# Recognition of a conserved domain protein by a minibinder

The starting design was a 92-residue helical minibinder set against a target known as conserved domain protein, of which the sequence here may be a single domain. No experimental measurements were used; all structures and binding effects were computational predictions.

Target sequence: MTNRATCRIIETLGSPTTDAAIGCLIGLGHHELADKLAAAEYDRDFWQRSLDKLPRNSELAGADDNDNADPFWAFKYKDVAAGDLAFSNLTAAQKEVNRLSAEVEEIRQQMILQLPLGTYEDHLGL

Starting binder: MSEKELFKKFFRKFRRRLKERSSSMSSDLIDELVERLYRQLLERYNEDPDGDPAELAREVYREFDNPFLDDYEDEYEETIEEFEEELRRRRR

The predicted pose of the binder on its target:
């Protein structure tokens, strides 16, 4: 693998939750990490969409023309248990994405260290 | 203005900052995060009504420890500093 190709992989891994970064991990032989990261991102996206679709009590937020009511702080979701479940699972999925992204960053740093001194900096136009 | 209204004003400012400065969070997620923080501050204040509201707000943010807010501690502190100034003006 050329130094130019290595520098492109290092740059791509800087955004570890992208399809390109997952492809790079597979190409480097990090199949388990790639699979776990893709799964965690899918879970996060699933629970994000679930949260965004839940019916809310936002009607109270704008009911008073003078903004004298307390509409923003009423119960947010008509189904509180469903809201709590989606929020809890979304939070857990994001924690897992963050944990796996730290592992990708460690790989990225080791690849930089194996390049000739100054090589990655030259790639970035420094 | 009641303590509840002061906390609402505080969290409306933080909500606005999050919506202005975040490129990754949906508006609904930001609303949910802010509402949860607000409810936790109300509970904390009911347990310690003699506590300094600004310090209680710092404690609540730290205890909330949500991964979506890892990068927004500075925005929260900016909002707290404005809150402290408002509290000083009201005590005149």
């Amino acid at each position: 693998m050329t130094n130019r190709a290595t520098c492109r992989i290092i740059e791509t891994l800087g955004s570890p939750t992208t399809d390109a970064a997952i492809g790079c991990l597979i190409g480097l032989g990090h199949h388990e990490l790639a699979d776990k990261l893709a799964a965690a991102e899918y879970d996060r996206d699933f629970w994000q969409r679930s949260l965004d679709k839940l019916p809310r009590n936002s009607e109270l937020a704008g009911a008073d023309d003078n903004d004298n009511a307390d509409p923003f702080w009423a119960f947010k979701y008509k189904d509180v248990a469903a809201g709590d479940l989606a929020f809890s699972n979304l939070t857990a999925a994001q924690k897992e994405v963050n944990r796996l992204s730290a592992e990708v960053e460690e790989i990225r740093q080791q690849m930089i260290l194996q390049l000739p001194l100054g090589t990655y900096e030259d790639h970035l136009g420094l | 203005m009641s303590e509840k209204e002061l906390f609402k004003k505080f969290f409306r400012k933080f909500r606005r900052r999050l919506k202005e400065r975040s490129s990754s969070m949906s508006s609904d997620l930001i609303d949910e995060l802010v509402e949860r923080l607000y409810r936790q501050l109300l509970e904390r204040y009911n347990e310690d009504p003699d506590g300094d509201p600004a310090e209680l707000a710092r404690e609540v943010y730290r205890e909330f420890d949500n991964p979506f807010l890892d990068d927004y501690e500075d925005e929260y502190e900016e909002t707290i500093e404005e809150f402290e100034e408002e509290l000083r003006r009201r005590r005149r």

The binder rested mainly on its second helix. There L29 and L33 met a nonpolar patch formed by the target's L51, L90 and F87, and R36 paired with target D84. Binder D28 and D31 formed salt bridges with target R56, while D28 and E32 lay near like charges, the target's D52 and D84 respectively. A later binder loop laid N66, P67 and F68 along the target helix bearing T91, Q94 and K95.

Each candidate was made from, and compared with, the best design so far, called the parent sequence.

## R12L

Introducing R12L into the binder left its predicted affinity essentially unchanged. The arginine, in the first helix, had no steady partner, whereas leucine packed against target F72. Binder P67 and D70 also gained hydrogen bonds to target N98, but these additions brought no clear advantage, and R12 stayed.

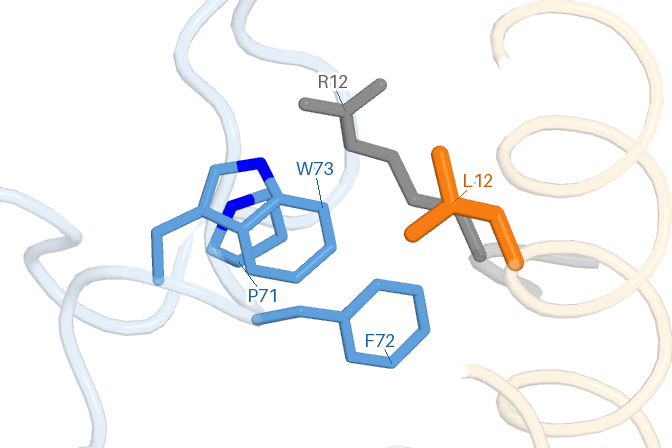
R12L beside target P71, F72 and W73, with the old side chain gray, the new one orange and the target's residues blue. Dashes in these pictures mark polar contacts in a single prediction; only those that persist from model to model count as bonds in the text.

## D70E

Introduced into this binder, D70E was a predicted improvement for binding. The loop aspartate had only grazed target N98; glutamate, one methylene longer, hydrogen-bonded to it. The backbone of binder P67 also bonded to N98, while binder E35 lost its salt bridge with target K76. The extra reach probably helped secure the loop, and the candidate became the parent sequence.

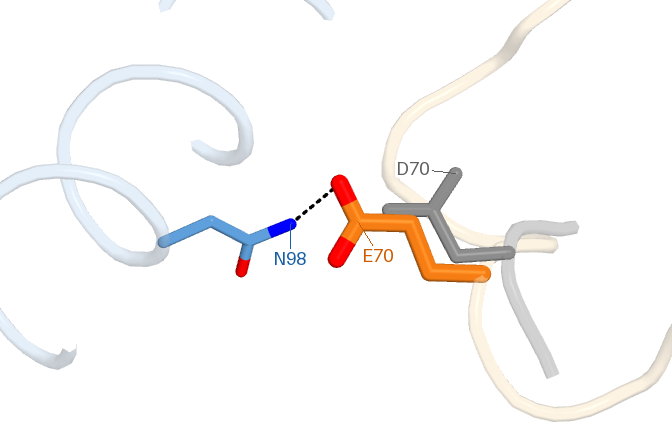
D70E and target N98.

## Y38F

What Y38F did, in the model, was leave binding much as it was. The second-helix tyrosine had no consistent target contact, and phenylalanine, lacking the hydroxyl, settled against target F72. This aromatic contact evidently added little, and Y38 was retained.

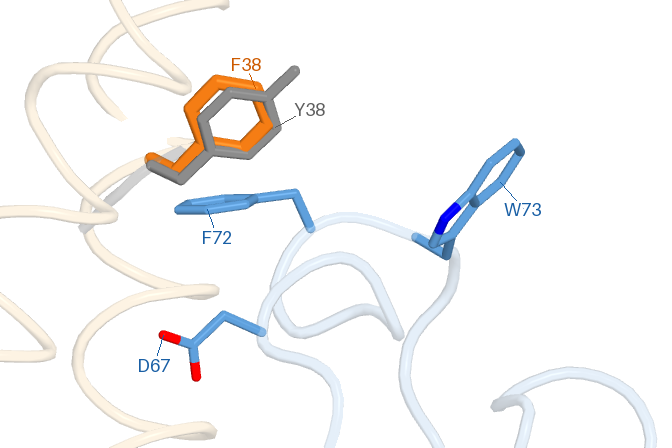
Y38F with target D67, F72 and W73.

## E32K

With E32K swapped in, the design ended up a weaker predicted binder. The charge reversal looked favorable locally: lysine replaced a repulsion from target D84 with a salt bridge and still packed on target F87. However, binder P67 and E70 both lost their hydrogen bonds to target N98. That distant loss may have outweighed the new ion pair, and E32 was kept.

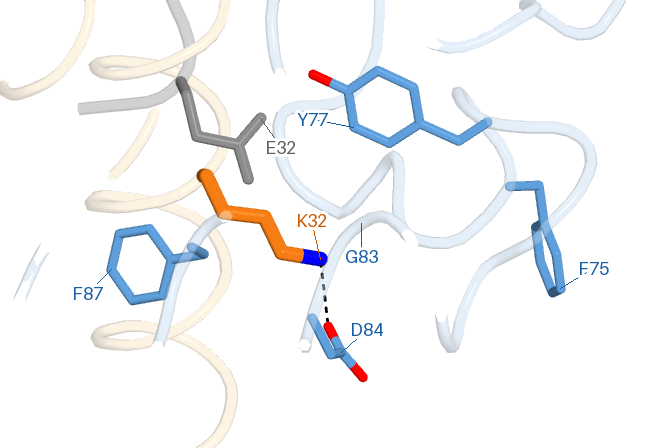
E32K among target F75, Y77, G83, D84 and F87.

## R15Q

Where R15Q was made, computed affinity was preserved. Neither side chain held a steady target contact from this first-helix position, so the charge appeared to matter little. The parent sequence stood.

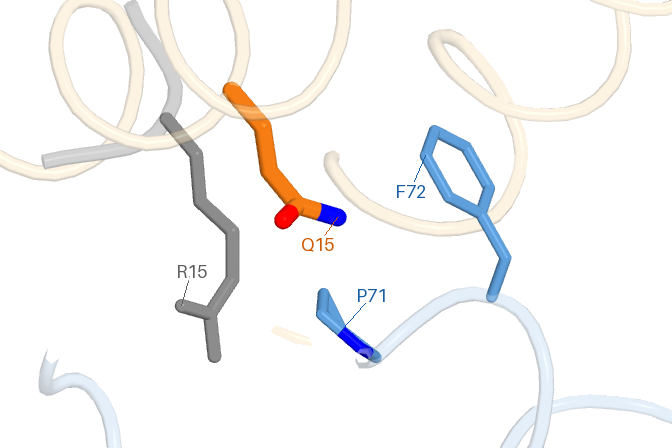
R15Q near target P71 and F72.

## D28N

Introducing D28N increased the binder's predicted affinity. Aspartate had paired with target R56 at the price of sitting near the acidic target D52. Asparagine, similar in shape but neutral, still packed against R56 and hydrogen-bonded to it, and binder E35 gained contact with target F72. Relief of the repulsion was probably worth more than the salt bridge. This became the parent sequence.

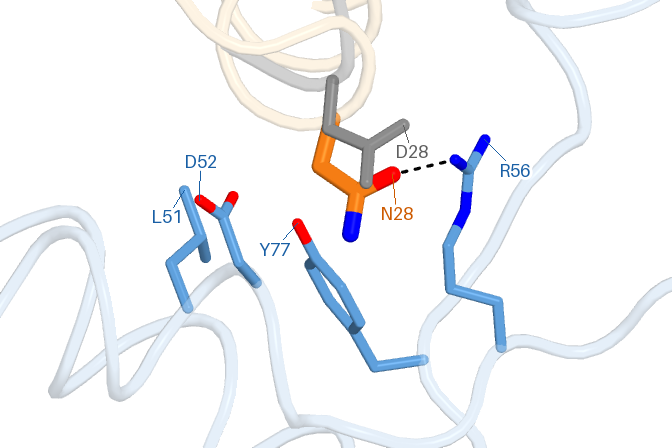
D28N with target L51, D52, R56 and Y77.

## N28T

In this binder, N28T was a neutral change for predicted binding. Threonine gave up target R56 and leaned on target L51 and D52, with small rearrangements elsewhere. The result suggested that shedding the negative charge had mattered more than bonding to R56. N28 remained.

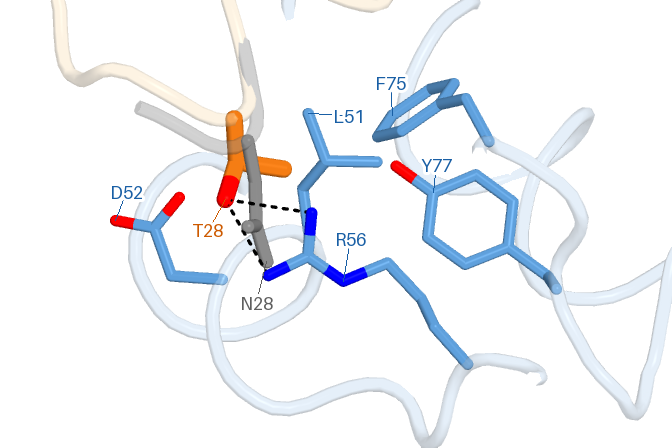
N28T with target L51, D52, R56, F75 and Y77.

## S24N, L33E and P67R

What S24N, L33E and P67R did together was sharply reduce predicted binding. No reliable bound arrangement emerged. In the parent sequence, the backbone of loop residue S24 had bonded to target Q48, L33 had packed on target F87, and P67 had fitted against target T91, Q94 and K95. Putting charges at two packing positions was a plausible cause, although no substitution was tested separately. All were discarded.

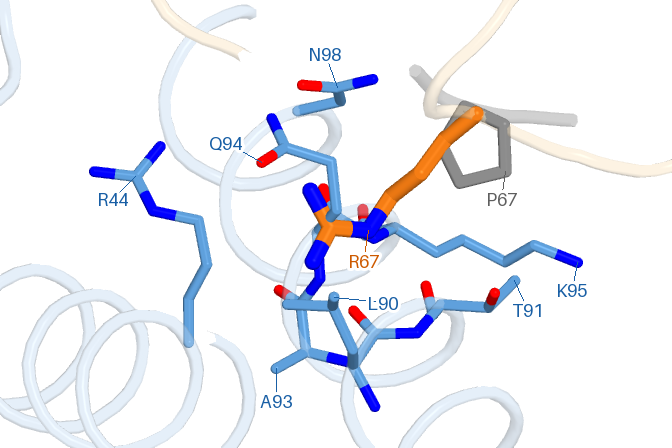
P67R, with the variant laid onto the earlier design's pose, beside target R44, L90, T91, A93, Q94, K95 and N98.

## D31E

With D31E swapped in, the design was expected to bind much like the parent sequence. The second-helix aspartate had paired with target R56 and packed on target F75; the longer glutamate merely brushed F75. Binder N28 also lost its bond to R56, again suggesting that this arginine was a dispensable partner. D31 stayed.

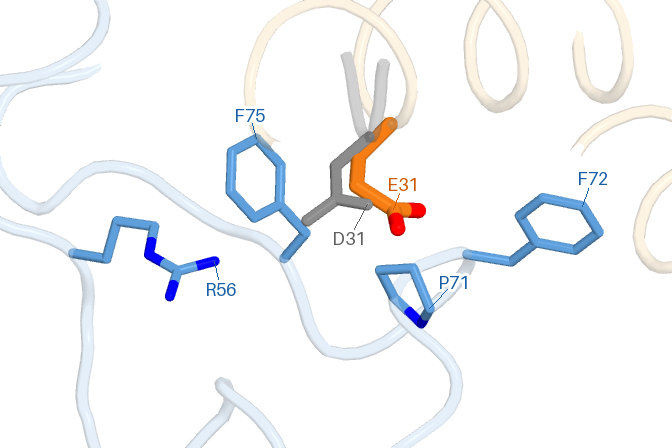
D31E with target R56, P71, F72 and F75.

## F11L, N28R and F68V

Where F11L, N28R and F68V were made together, predicted affinity slipped. The binder shifted, and R28 left target R56 for a salt bridge with target D52. L11 packed on target W73, where phenylalanine had only skimmed target F72. The smaller V68 touched target T91 and Q94 but lost target L90, and binder L29 came off target F87. Poorer nonpolar packing may have been responsible, but the effects could not be separated. The set was dropped.

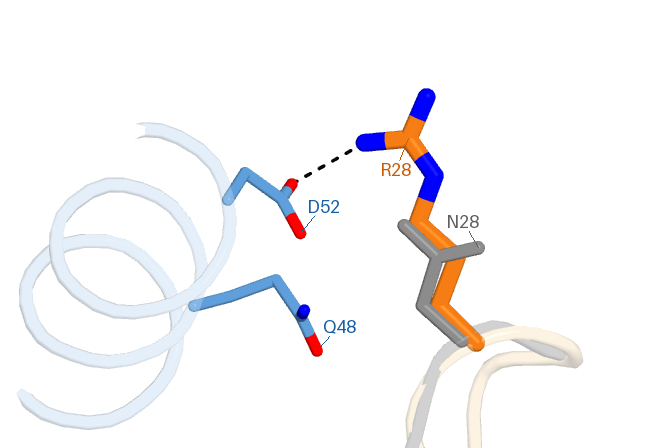
N28R with target Q48 and D52, the old binder laid onto the new pose.

## P67H

Introducing P67H greatly decreased predicted affinity. Histidine kept the contacts with target Q94 and K95 and the backbone bond to target N98, but lost target T91. Binder E70 also released N98, and binder V34 left target F72. Proline's compact ring restricts the backbone, so it probably both fitted this surface and held the loop in shape. It was retained.

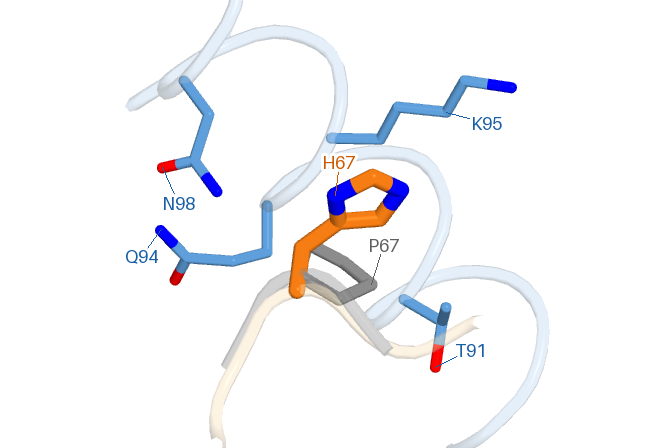
P67H against target T91, Q94, K95 and N98.

## L33D, R36L and N66S

Introduced together, L33D, R36L and N66S were a severe setback for predicted binding. The candidate could not be placed on the target with confidence. L33 and R36 had both packed on target F87, with R36 also pairing with target D84, while loop residue N66 had made only glancing contact. A carboxylate beside an aromatic ring and a lost salt bridge were both plausible liabilities. None of the substitutions was kept.

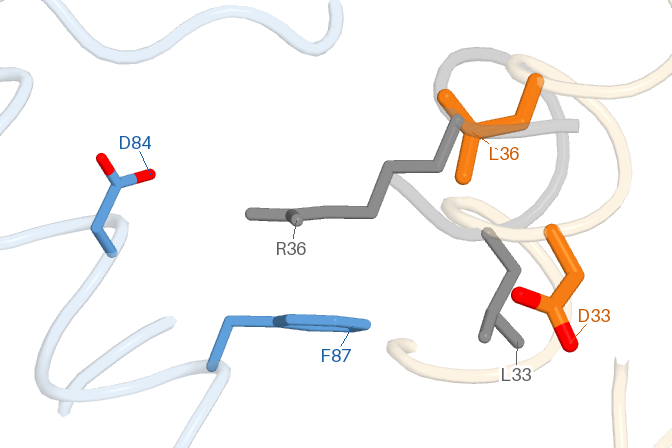
R36L and L33D with target D84 and F87.

## N28L, E35Y and P67N

What N28L, E35Y and P67N did as a group was cut predicted binding steeply. In a shifted pose, L28 traded target R56 for target L51 and D52. Y35 kept target W73 but lost target F72 and K76, and N67 held only target K95. Losing the proline was a likely contributor, given P67H, though this candidate could not establish it. The parent sequence stood.

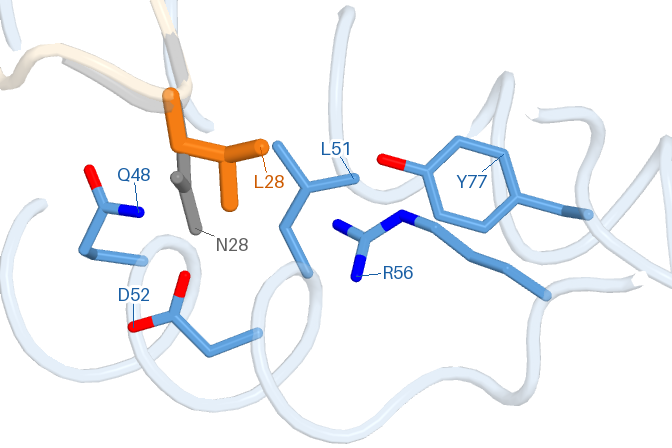
N28L with target Q48, L51, D52, R56 and Y77, the old binder laid onto the new pose.

## E5K, E35R and Q40L

With E5K, E35R and Q40L swapped in, the design ended up a stronger predicted binder. Positions 5 and 40 had no steady target contact before or after. E35 had packed on target F72 and W73 and paired with target K76; arginine instead lay against target F72 and F75 and hydrogen-bonded to the F72 backbone. Its long chain and flat guanidinium suit aromatic surfaces.

The pose shifted too: binder N28 moved from target R56 to bond with target D52, and binder F68 reached target R44. E35R was the most visible change, but its share was not isolated. All three substitutions entered the parent sequence.

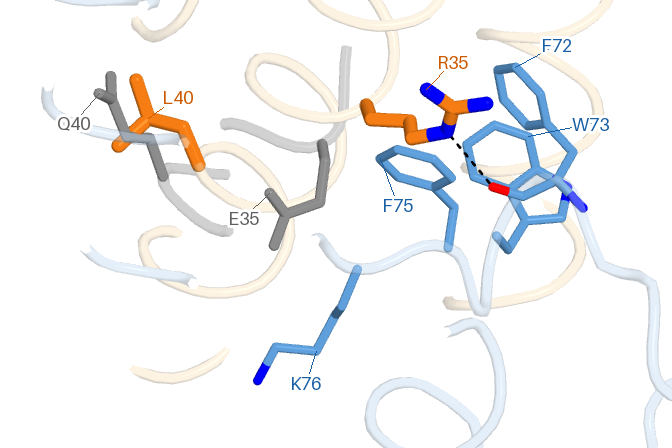
E35R and Q40L with target F72, W73, F75 and K76.

## N28S

Where N28S was made, modelled affinity held steady. Serine's hydroxyl took over the hydrogen bond to target D52, so a smaller neutral donor seemed sufficient. Binder K5 and K8 gained salt bridges with target D67 and D64, respectively, without evident benefit. N28 was kept.

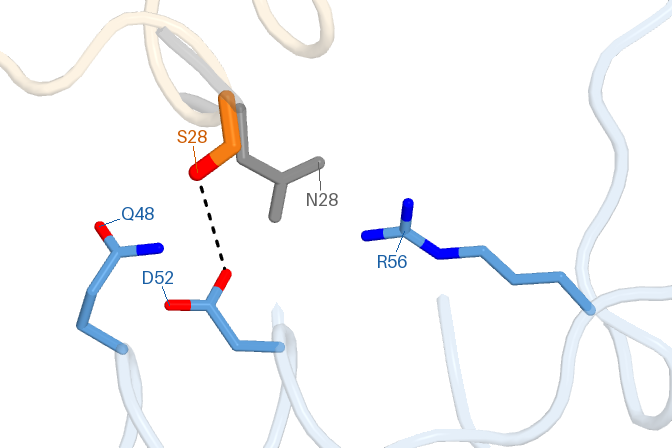
N28S with target Q48, D52 and R56.

## K5E, N28S and E32Y

Introducing K5E, N28S and E32Y decreased predicted affinity. Position 5 still had no steady contact, and S28 now only grazed the target. Y32 packed on target L51, G83 and F87 but lacked the glutamate's hydrogen bond to target Y77. As with E32K, binder P67 and E70 lost target N98. Since N28S alone was neutral, suspicion fell on E32Y, though the reversal at position 5 could have contributed. The candidate was set aside.

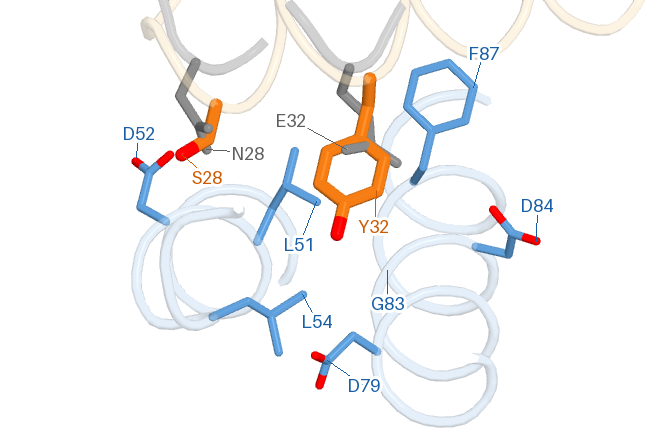
E32Y and N28S with target L51, D52, L54, D79, G83, D84 and F87.

## D31S, Y38Q and F64I

Introduced together, D31S, Y38Q and F64I were a setback for predicted binding. Each removed packing against a target aromatic residue: D31 had met F72, Y38 had met W73, and F64, in the third helix, had met F87. S31 and I64 found no steady partners, Q38 made only faint contact, and the pose shifted. Reduced coverage of these rings was a reasonable explanation, with individual shares unknown. The parent sequence was retained.

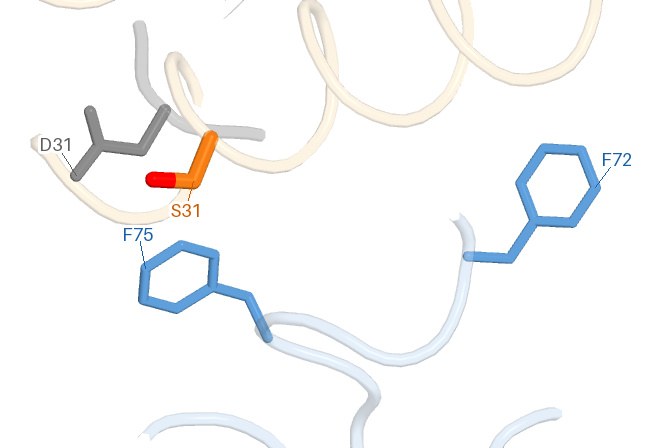
D31S with target F72 and F75.

## What the predictions favored

The best design carried E5K, D28N, E35R, Q40L and D70E. It was predicted to bind far better than the starting design, with a confidently modelled interface.

Final binder: MSEKKLFKKFFRKFRRRLKERSSSMSSNLIDELVRRLYRLLLERYNEDPDGDPAELAREVYREFDNPFLEDYEDEYEETIEEFEEELRRRRR

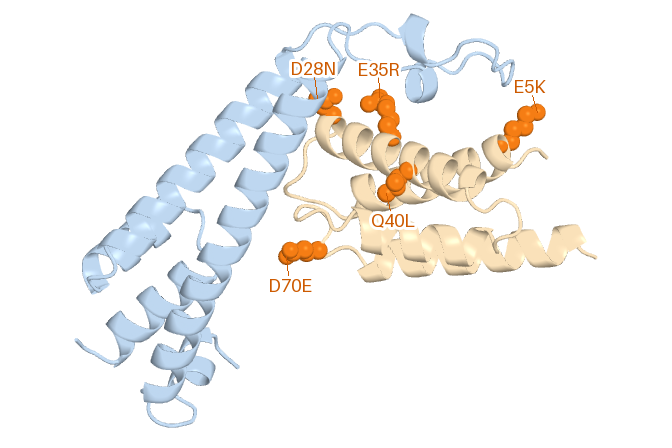
The final complex, with the target pale blue, the binder pale orange and side chains differing from the start as orange spheres.

The predictions favored covering two aromatic regions of the target. Around F87, the binder placed nonpolar L33 and F64, with R36 pairing with target D84 and E32 bonding to target Y77. Around target F72, W73 and F75, it placed F11, V34, Y38 and a long, basic R35. Simply adding a contact to F72 gave no clear gain.

At binder position 28, beside target D52, the predictions favored a small, neutral, polar side chain over aspartate. In the binder's loop, they favored a rigid proline at 67 and a glutamate at 70 long enough to reach target N98, with the bulky F68 covering target L90 and Q94.

The changes to avoid were replacing P67 or E32 and, on the less certain evidence of combined substitutions, putting an acid at 33, removing R36 or trimming the binder's aromatic side chains. A new salt bridge did not by itself improve predicted binding.